A methionine lay in the middle of the binding site, on a β-sheet, flanked by other nonpolar side chains and ringed by charged ones. It belonged to the target, small ribosomal subunit protein bS6 from Fusobacteriales, and the binder set against it was a 65-residue minibinder with three helices. Every structure and outcome here came from a prediction model, not from the bench.

Target sequence: MRKYEIMYIINPTVLEEGREELVNQVNALLTSNGATIAKTEKWGERKLAYPIDKKKSGFYVLTTFEIDGTKLAEVESKLNIMESVMRYIVVKQD

Starting binder: QSIYDMIFKLAYRRARQIIRGNGKEEAKKELKKLKDEFVRNLGVDEEEMTPFYKEMLKVVEKEHQ

Structure prediction before any mutation:
């Protein structure tokens, strides 16, 4: 078990209630793979330096969690098909 | 605390892992990849990431002397 941080960008067309549901879905994806969520921080909408998926802004979320690192590939594969998650980066905290 | 501060906190963590886990030349290559990845995936300006990248190159030189 190791500590990680994920920063992900939610499509700006998703409204506030949909953002809460997506955050819950990402956390459920993590916990279904054995993660323990330490915290989730909604950092808000930010203008992108360049368009991503034809959008000029995105809603940034940072989640800190602990997981068995061998499960990260499964988590990432499912994040890649979550339509409203435009981009993400996972960083080992250690 | 701004979203930029958080983005650079993540970048710094990744950079420290790269510097500790690799030899000098490999660390330099991986640091460039880190800069490019954050520009591409977190929507940050390359102009913003370049000073960070150059600072981490100095850390590599200091720690791998």
């Amino acid at each position: 078990m190791r500590k990680y941080e994920i920063m992900y960008i939610i499509n700006p067309t998703v409204l506030e209630e949909g953002r809460e549901e997506l955050v819950n879905q990402v956390n459920a994806l993590l916990t279904s793979n054995g993660a323990t969520i330490a915290k989730t921080e909604k950092w808000g909408e930010r203008k992108l330096a360049y368009p991503i998926d034809k959008k000029k802004s995105g809603f940034y979320v940072l989640t800190t969690f602990e997981i068995d690192g061998t499960k990260l590939a499964e988590v990432e594969s499912k994040l890649n098909i979550m339509e409203s998650v435009m981009r993400y980066i996972v960083v080992k905290q250690d | 605390q701004s979203i930029y501060d958080m983005i650079f906190k993540l970048a710094y963590r990744r950079a420290r892992q790269i510097i500790r886990g690799n030899g000098k030349e490999e660390a330099k290559k991986e640091l460039k990849k880190l800069k490019d990845e954050f520009v591409r995936n977190l929507g940050v300006d390359e102009e913003e990431m370049t000073p960070f990248y150059k600072e981490m190159l100095k850390v590599v030189e200091k720690e791998h002397q």

That methionine was target Met7, and binder helices 1 and 2 both touched it. All substitutions were made in the binder, each time on the best design so far.

## Mutant 1: three aromatics and an isoleucine

In R14F/F38I/N41F/L42W, the original Arg14 had hydrogen-bonded to the backbone of target Val90, and the other three had packed against target Ile89. Versus the starting design, predicted binding was far weaker. No reliable pose emerged, perhaps because a hydrogen bond was lost while bulky rings crowded helix 2.

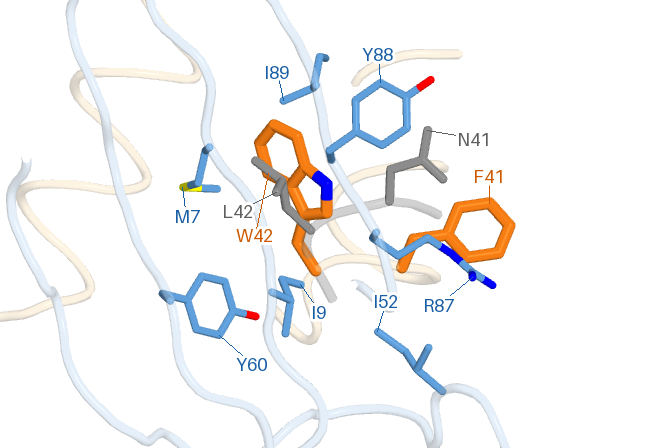
L42W and N41F near target Met7, Arg87 and Ile89, with old side chains gray, new ones orange and target residues blue. Here and below, any dashes link polar atoms that lie close in one sampled model; the description keeps to bonds found in a majority of the models.

## Mutant 2: around the end of helix 2

S2D/R40K/L42F/V44I replaced Leu42, which lay against target Met7 and Ile89, Arg40, whose backbone bonded to target Tyr50, and two marginal contacts. Relative to the starting design, it was predicted to bind worse. Phe42 reached further, to target Ile9, Arg87 and Tyr88, but binder Glu37 and Asn41 left target Ile89, and Lys40 lacked the backbone bond. The ring may have displaced its own helix.

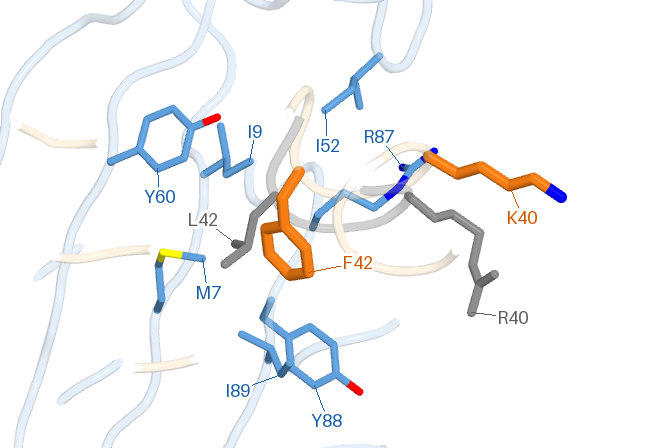
L42F and R40K near target Met7, Ile52 and Ile89.

## Mutant 3: an isomer at position 3

I3L changed a residue that touched target Trp43, Arg46 and Tyr60. Against the starting design, it won on predicted binding and was carried forward. Leu3 kept those partners and added target Met7. Leucine branches one carbon further from the backbone, which probably suited both the helix and the reach toward the methionine.

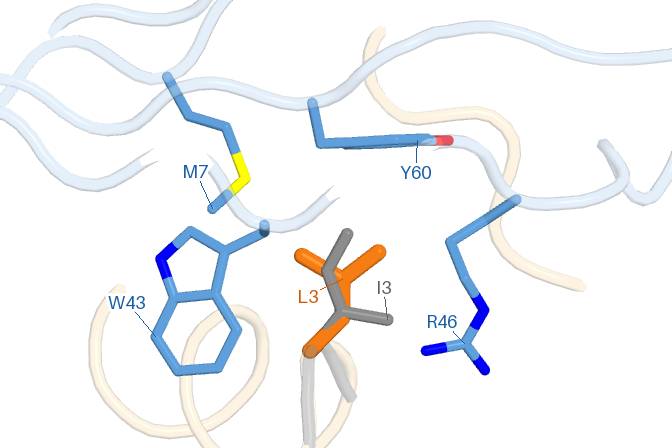
I3L beside target Met7, Trp43, Arg46 and Tyr60.

## Mutant 4: aromatics along helix 1

L3W/L10Y/Q17Y replaced two leucines that touched target Met7 and a glutamine bonded to the backbone of target Lys92. The prediction flagged a large affinity loss against the I3L design. The binder could not be placed with confidence, possibly because three large rings held helix 1 off the sheet.

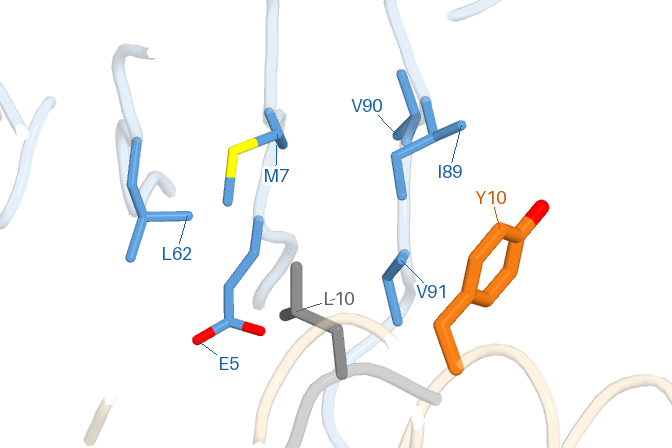
L10Y near target Glu5, Met7 and Val91.

## Mutant 5: two helices and a loop

Before L10K/R13H/N41L/G43M, Leu10 touched target Met7, Arg13 paired with target Glu5, Asn41 lay on target Arg87 and Ile89, and Gly43 bonded backbone to backbone with target Ala49. With these substitutions, the binder was expected to bind far worse than the best design so far. No dependable pose resulted. Burying a lysine charge at position 10 was one plausible cost.

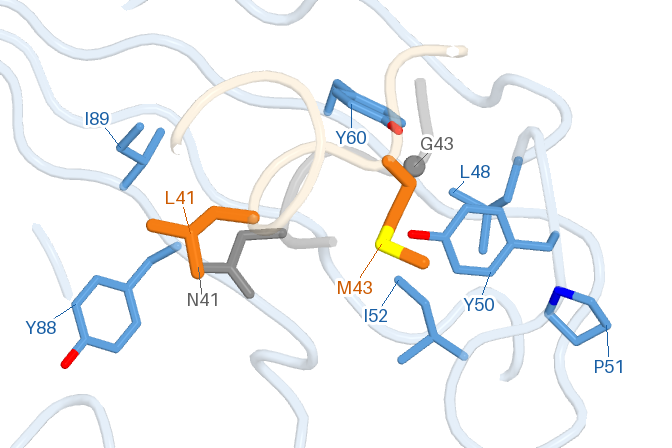
G43M and N41L near target Leu48, Tyr50 and Ile89.

## Mutant 6: a loop glycine

G23S altered a residue with no lasting target contact. Versus the best design so far, modelled binding was about equivalent, and the substitution was not kept. Ser23 also stayed clear of the target, presumably the reason.

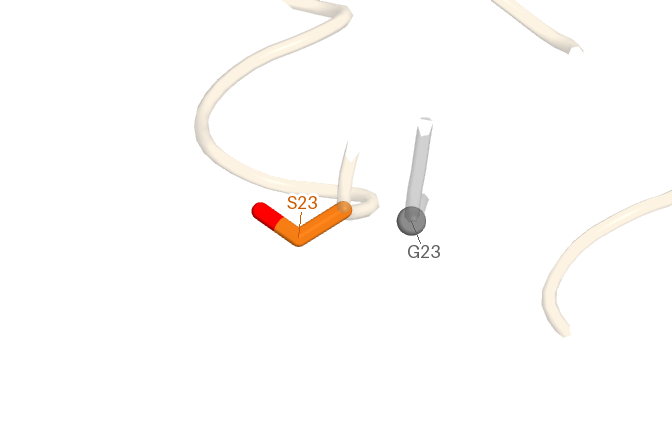
G23S, with no target residue close enough to draw.

## Mutant 7: histidine at position 44

V44H replaced a loop valine that only grazed target Ala49 and Tyr50. Relative to the best design so far, it was predicted to bind far worse. No trustworthy pose remained. Such light contacts did not explain this, though the valine may have helped shape the loop.

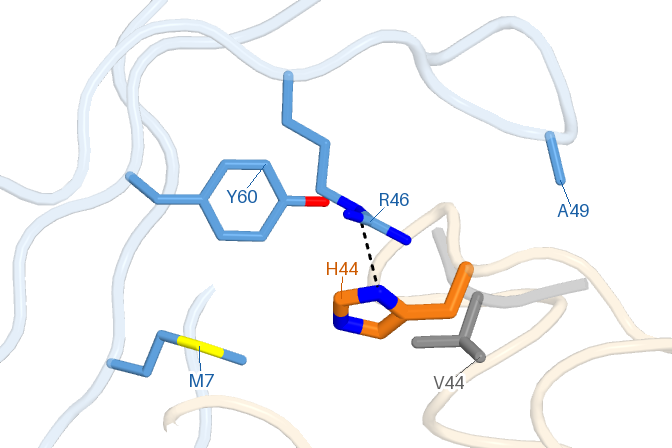
V44H near target Arg46, Ala49 and Tyr60.

## Mutant 8: all three helices

Of the residues replaced in K9R/R40Y/E55K/V60A, only Arg40 had held the target steadily, through its backbone bond to target Tyr50. Against the best design so far, the mutant lost on predicted binding. Arg9 gained a salt bridge to target Glu5, while Tyr40 lost the backbone bond and merely brushed target Ile52 and Arg87. That loss, or an indirect effect from helix 3, may have outweighed the bridge.

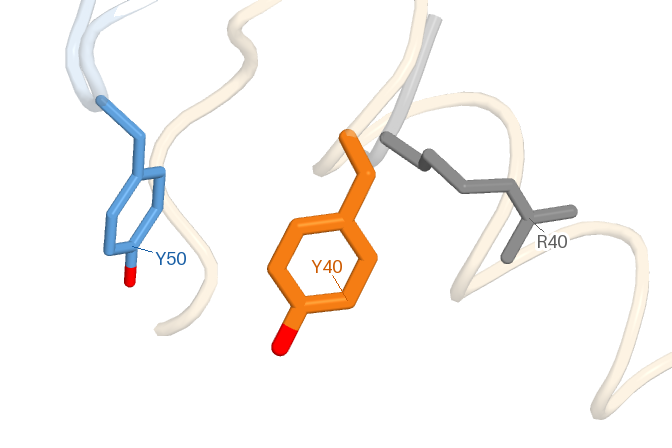
R40Y beside target Tyr50.

## Mutant 9: positions 7, 14 and 42

I7P/R14Y/L42R replaced two nonpolar neighbours of target Met7 and the arginine bonded to target Val90. The prediction flagged a large affinity loss against the best design so far. There was no convincing pose. Proline disrupts helices and arginine resists burial, so either could have contributed.

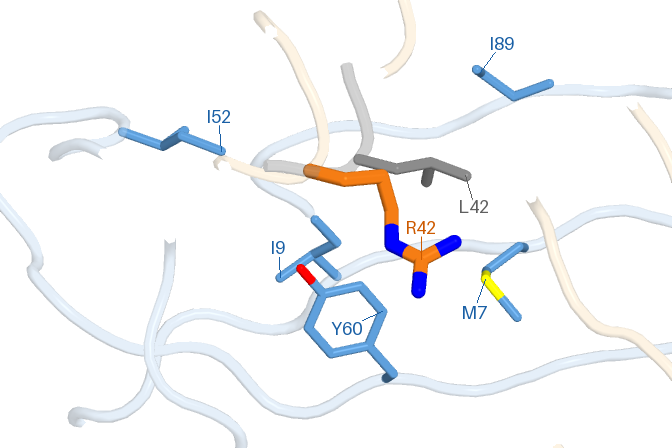
L42R laid onto the earlier design's pose, near target Met7, Ile9 and Ile89.

## Mutant 10: positions 7, 37 and 45

Before I7Y/E37L/D45W, Ile7 touched target Met7, Glu37 touched target Ile89, and Asp45 skimmed target Ala49. With the substitutions in place, computed binding fell far below the best design so far. Tyr7 and Leu37 kept those partners, and Trp45 settled on target Leu48 and Ala49. However, Leu3 left target Met7 and Asn41 left target Ile89, suggesting that added bulk disturbed the central fit.

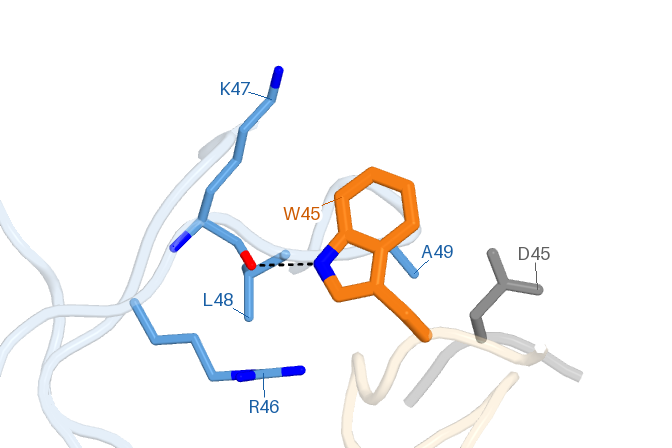
D45W beside target Arg46, Lys47, Leu48 and Ala49.

## Mutant 11: helix 1 and two glycines

Y4F/R13N/G23S/G43A changed two noncontacting residues, the arginine paired with target Glu5, and the glycine bonded to target Ala49. Versus the best design so far, predicted binding was about equivalent, and nothing was kept. Asn13 lost the salt bridge, while Ala43 retained the backbone bond and added packing on target Leu48, Tyr50 and Ile52. The two effects may have cancelled.

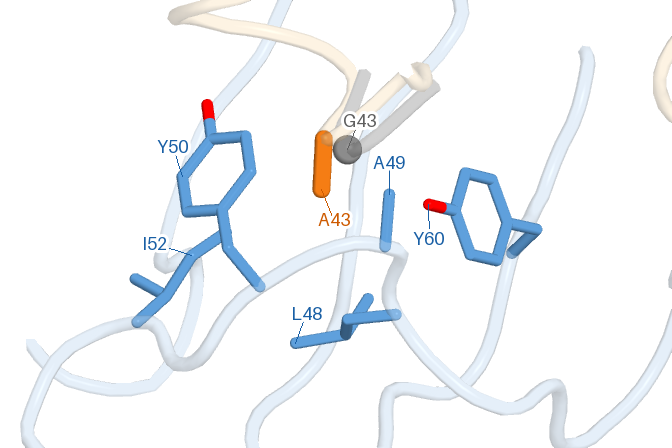
G43A near target Leu48, Ala49, Tyr50 and Ile52.

## Mutant 12: tryptophan at position 41

N41W replaced an asparagine resting on target Arg87 and Ile89. Relative to the best design so far, it was expected to bind far worse. No reliable placement was found, probably because the indole needed more room than lay between helix and sheet.

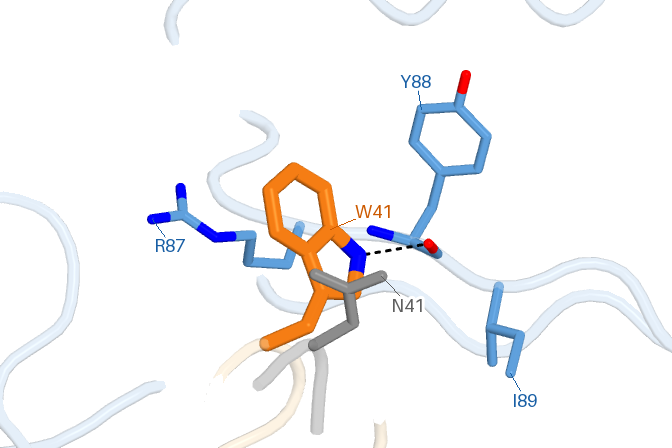
N41W beside target Arg87, Tyr88 and Ile89.

## Mutant 13: positions 17, 36, 40 and 43

In Q17N/D36K/R40Y/G43P, the original Gln17, Arg40 and Gly43 had hydrogen-bonded to target Lys92, Tyr50 and Ala49, respectively, while Asp36 had no steady partner. Against the best design so far, the mutant won on predicted binding, and all four substitutions joined I3L.

Those bonds faded, but Pro43 nestled against target Leu48, Tyr50 and Ile52, Tyr40 hydrogen-bonded to target Arg87, and binder Arg16 reached the backbone of target Gln93. Proline may have supplied both nonpolar surface and a stiffer loop, although no substitution was isolated, and R40Y had also appeared in the weaker mutant 8.

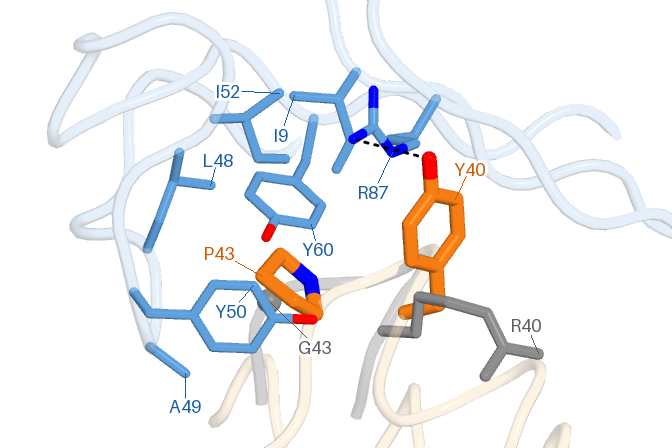
G43P and R40Y near target Leu48, Tyr50, Ile52 and Arg87.

## Mutant 14: positions 7, 17 and 42

I7G/N17S/L42K replaced two residues packed on target Met7 and an asparagine lightly touching target Lys92 and Asp94. The prediction flagged a large affinity loss against the best design so far. The pose became uncertain, plausibly because glycine removed packing and lysine brought charge to a nonpolar patch.

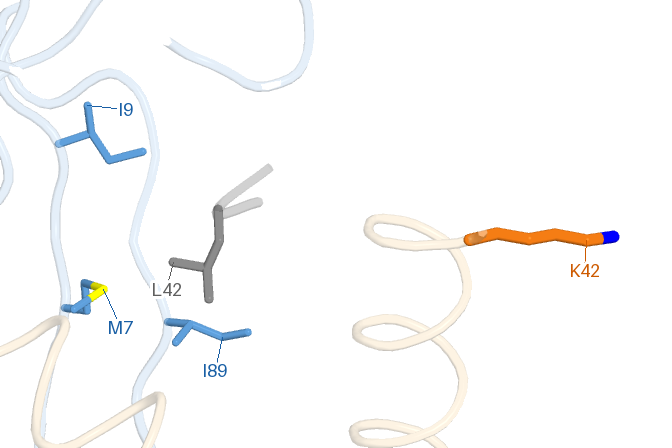
L42K laid onto the earlier design's pose, near target Met7, Ile9 and Ile89.

## Mutant 15: a valine and two glutamines

Before L3V/E37Q/Y40Q, Leu3 touched target Met7, Arg46 and Tyr60, Glu37 grazed target Ile89, and Tyr40 bonded to target Arg87. With these substitutions, modelled binding was far worse than in the best design so far. Val3 fell short of target Met7, Gln40 scarcely met target Arg87, and hydrogen bonds to target Tyr60, Val90 and Gln93 vanished elsewhere. Smaller side chains may have loosened both helices.

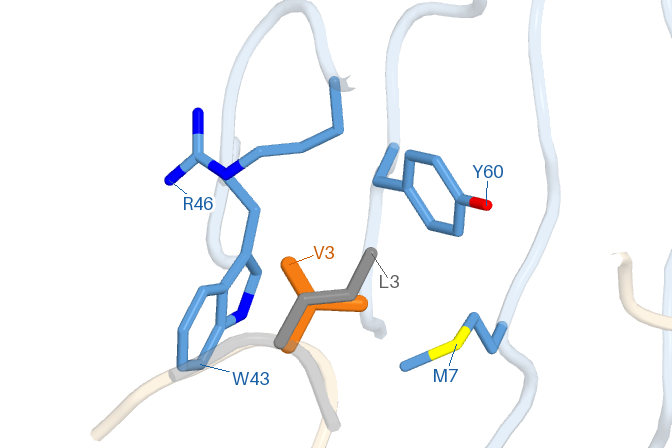
L3V beside target Met7, Trp43, Arg46 and Tyr60.

## Mutant 16: three sites on helix 1

M6T/K9R/G21E replaced a methionine lying on target Met7, Trp43 and Leu62, and two residues without steady contacts. Versus the best design so far, predicted binding was stronger, and all three were kept.

Thr6 touched only target Trp43, but Arg9 formed a salt bridge with target Glu5, and Glu21 formed one with target Lys92. Binder Arg13 gave up its own bridge and packed on target Val91, while binder Arg16 lost its hydrogen bond. The new charge pairs may have outweighed the losses, though K9R had not been enough in mutant 8.

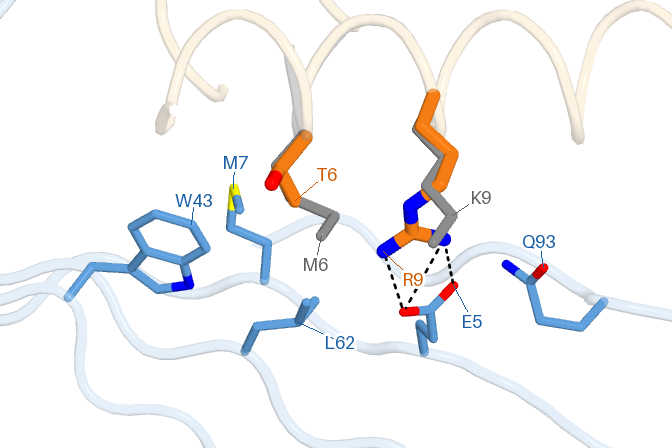
M6T and K9R near target Glu5, Met7, Trp43 and Leu62.

## Mutant 17: helix 2 and its loop

E37W/N41E/L42W/V44Y changed three residues packed on target Ile89 and the valine skimming target Ala49 and Tyr50. Relative to the best design so far, it was predicted to bind far worse. Both tryptophans spread across more of the sheet and Glu41 paired with target Arg87, yet position 42 traded its backbone bond from target Tyr60 to Tyr50, and Thr6 left target Trp43. The bulk may have tilted the binder.

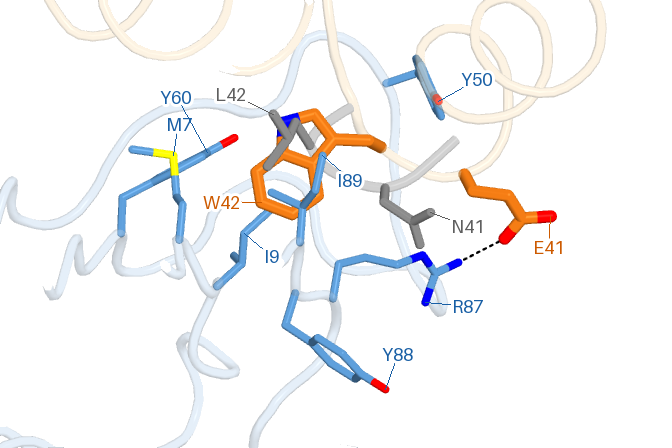
L42W and N41E near target Met7, Tyr50, Arg87 and Ile89.

## What the target wanted

The best design overall was mutant 16, carrying I3L/M6T/K9R/Q17N/G21E/D36K/R40Y/G43P. Its interface was modelled with confidence, and its predicted binding was far better than at the start.

Final binder: QSLYDTIFRLAYRRARNIIRENGKEEAKKELKKLKKEFVYNLPVDEEEMTPFYKEMLKVVEKEHQ

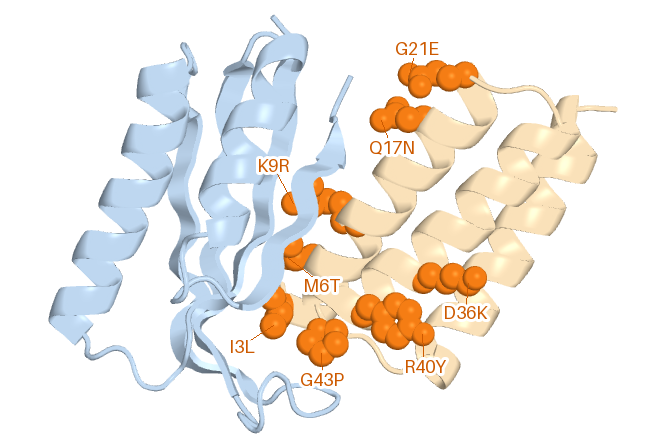
The final complex, with the target pale blue, the binder pale orange and side chains that differ from the start as orange spheres.

The predictions favored medium-sized aliphatic side chains around target Met7, supplied by binder Leu3, Ile7, Leu10 and Leu42. Leucine at position 3 was the only gain traced to a single substitution. Binder Glu37, Phe38 and a compact Asn41 covered target Ile89, while Arg14 held the backbone of target Val90. At position 43, alanine or proline fitted against target Leu48, Tyr50 and Ile52. At the rim, the favored design offered complementary charges, Arg9 for target Glu5 and Glu21 for target Lys92.

The predictions disfavored tryptophan at binder position 41 and histidine at 44, each on its own. Every mutant that replaced binder Ile7, Leu10, Arg14 or Leu42 also fared worse, though always alongside other substitutions. Large rings and charges in the nonpolar centre were therefore the changes to avoid, even where a ring touched more of the target.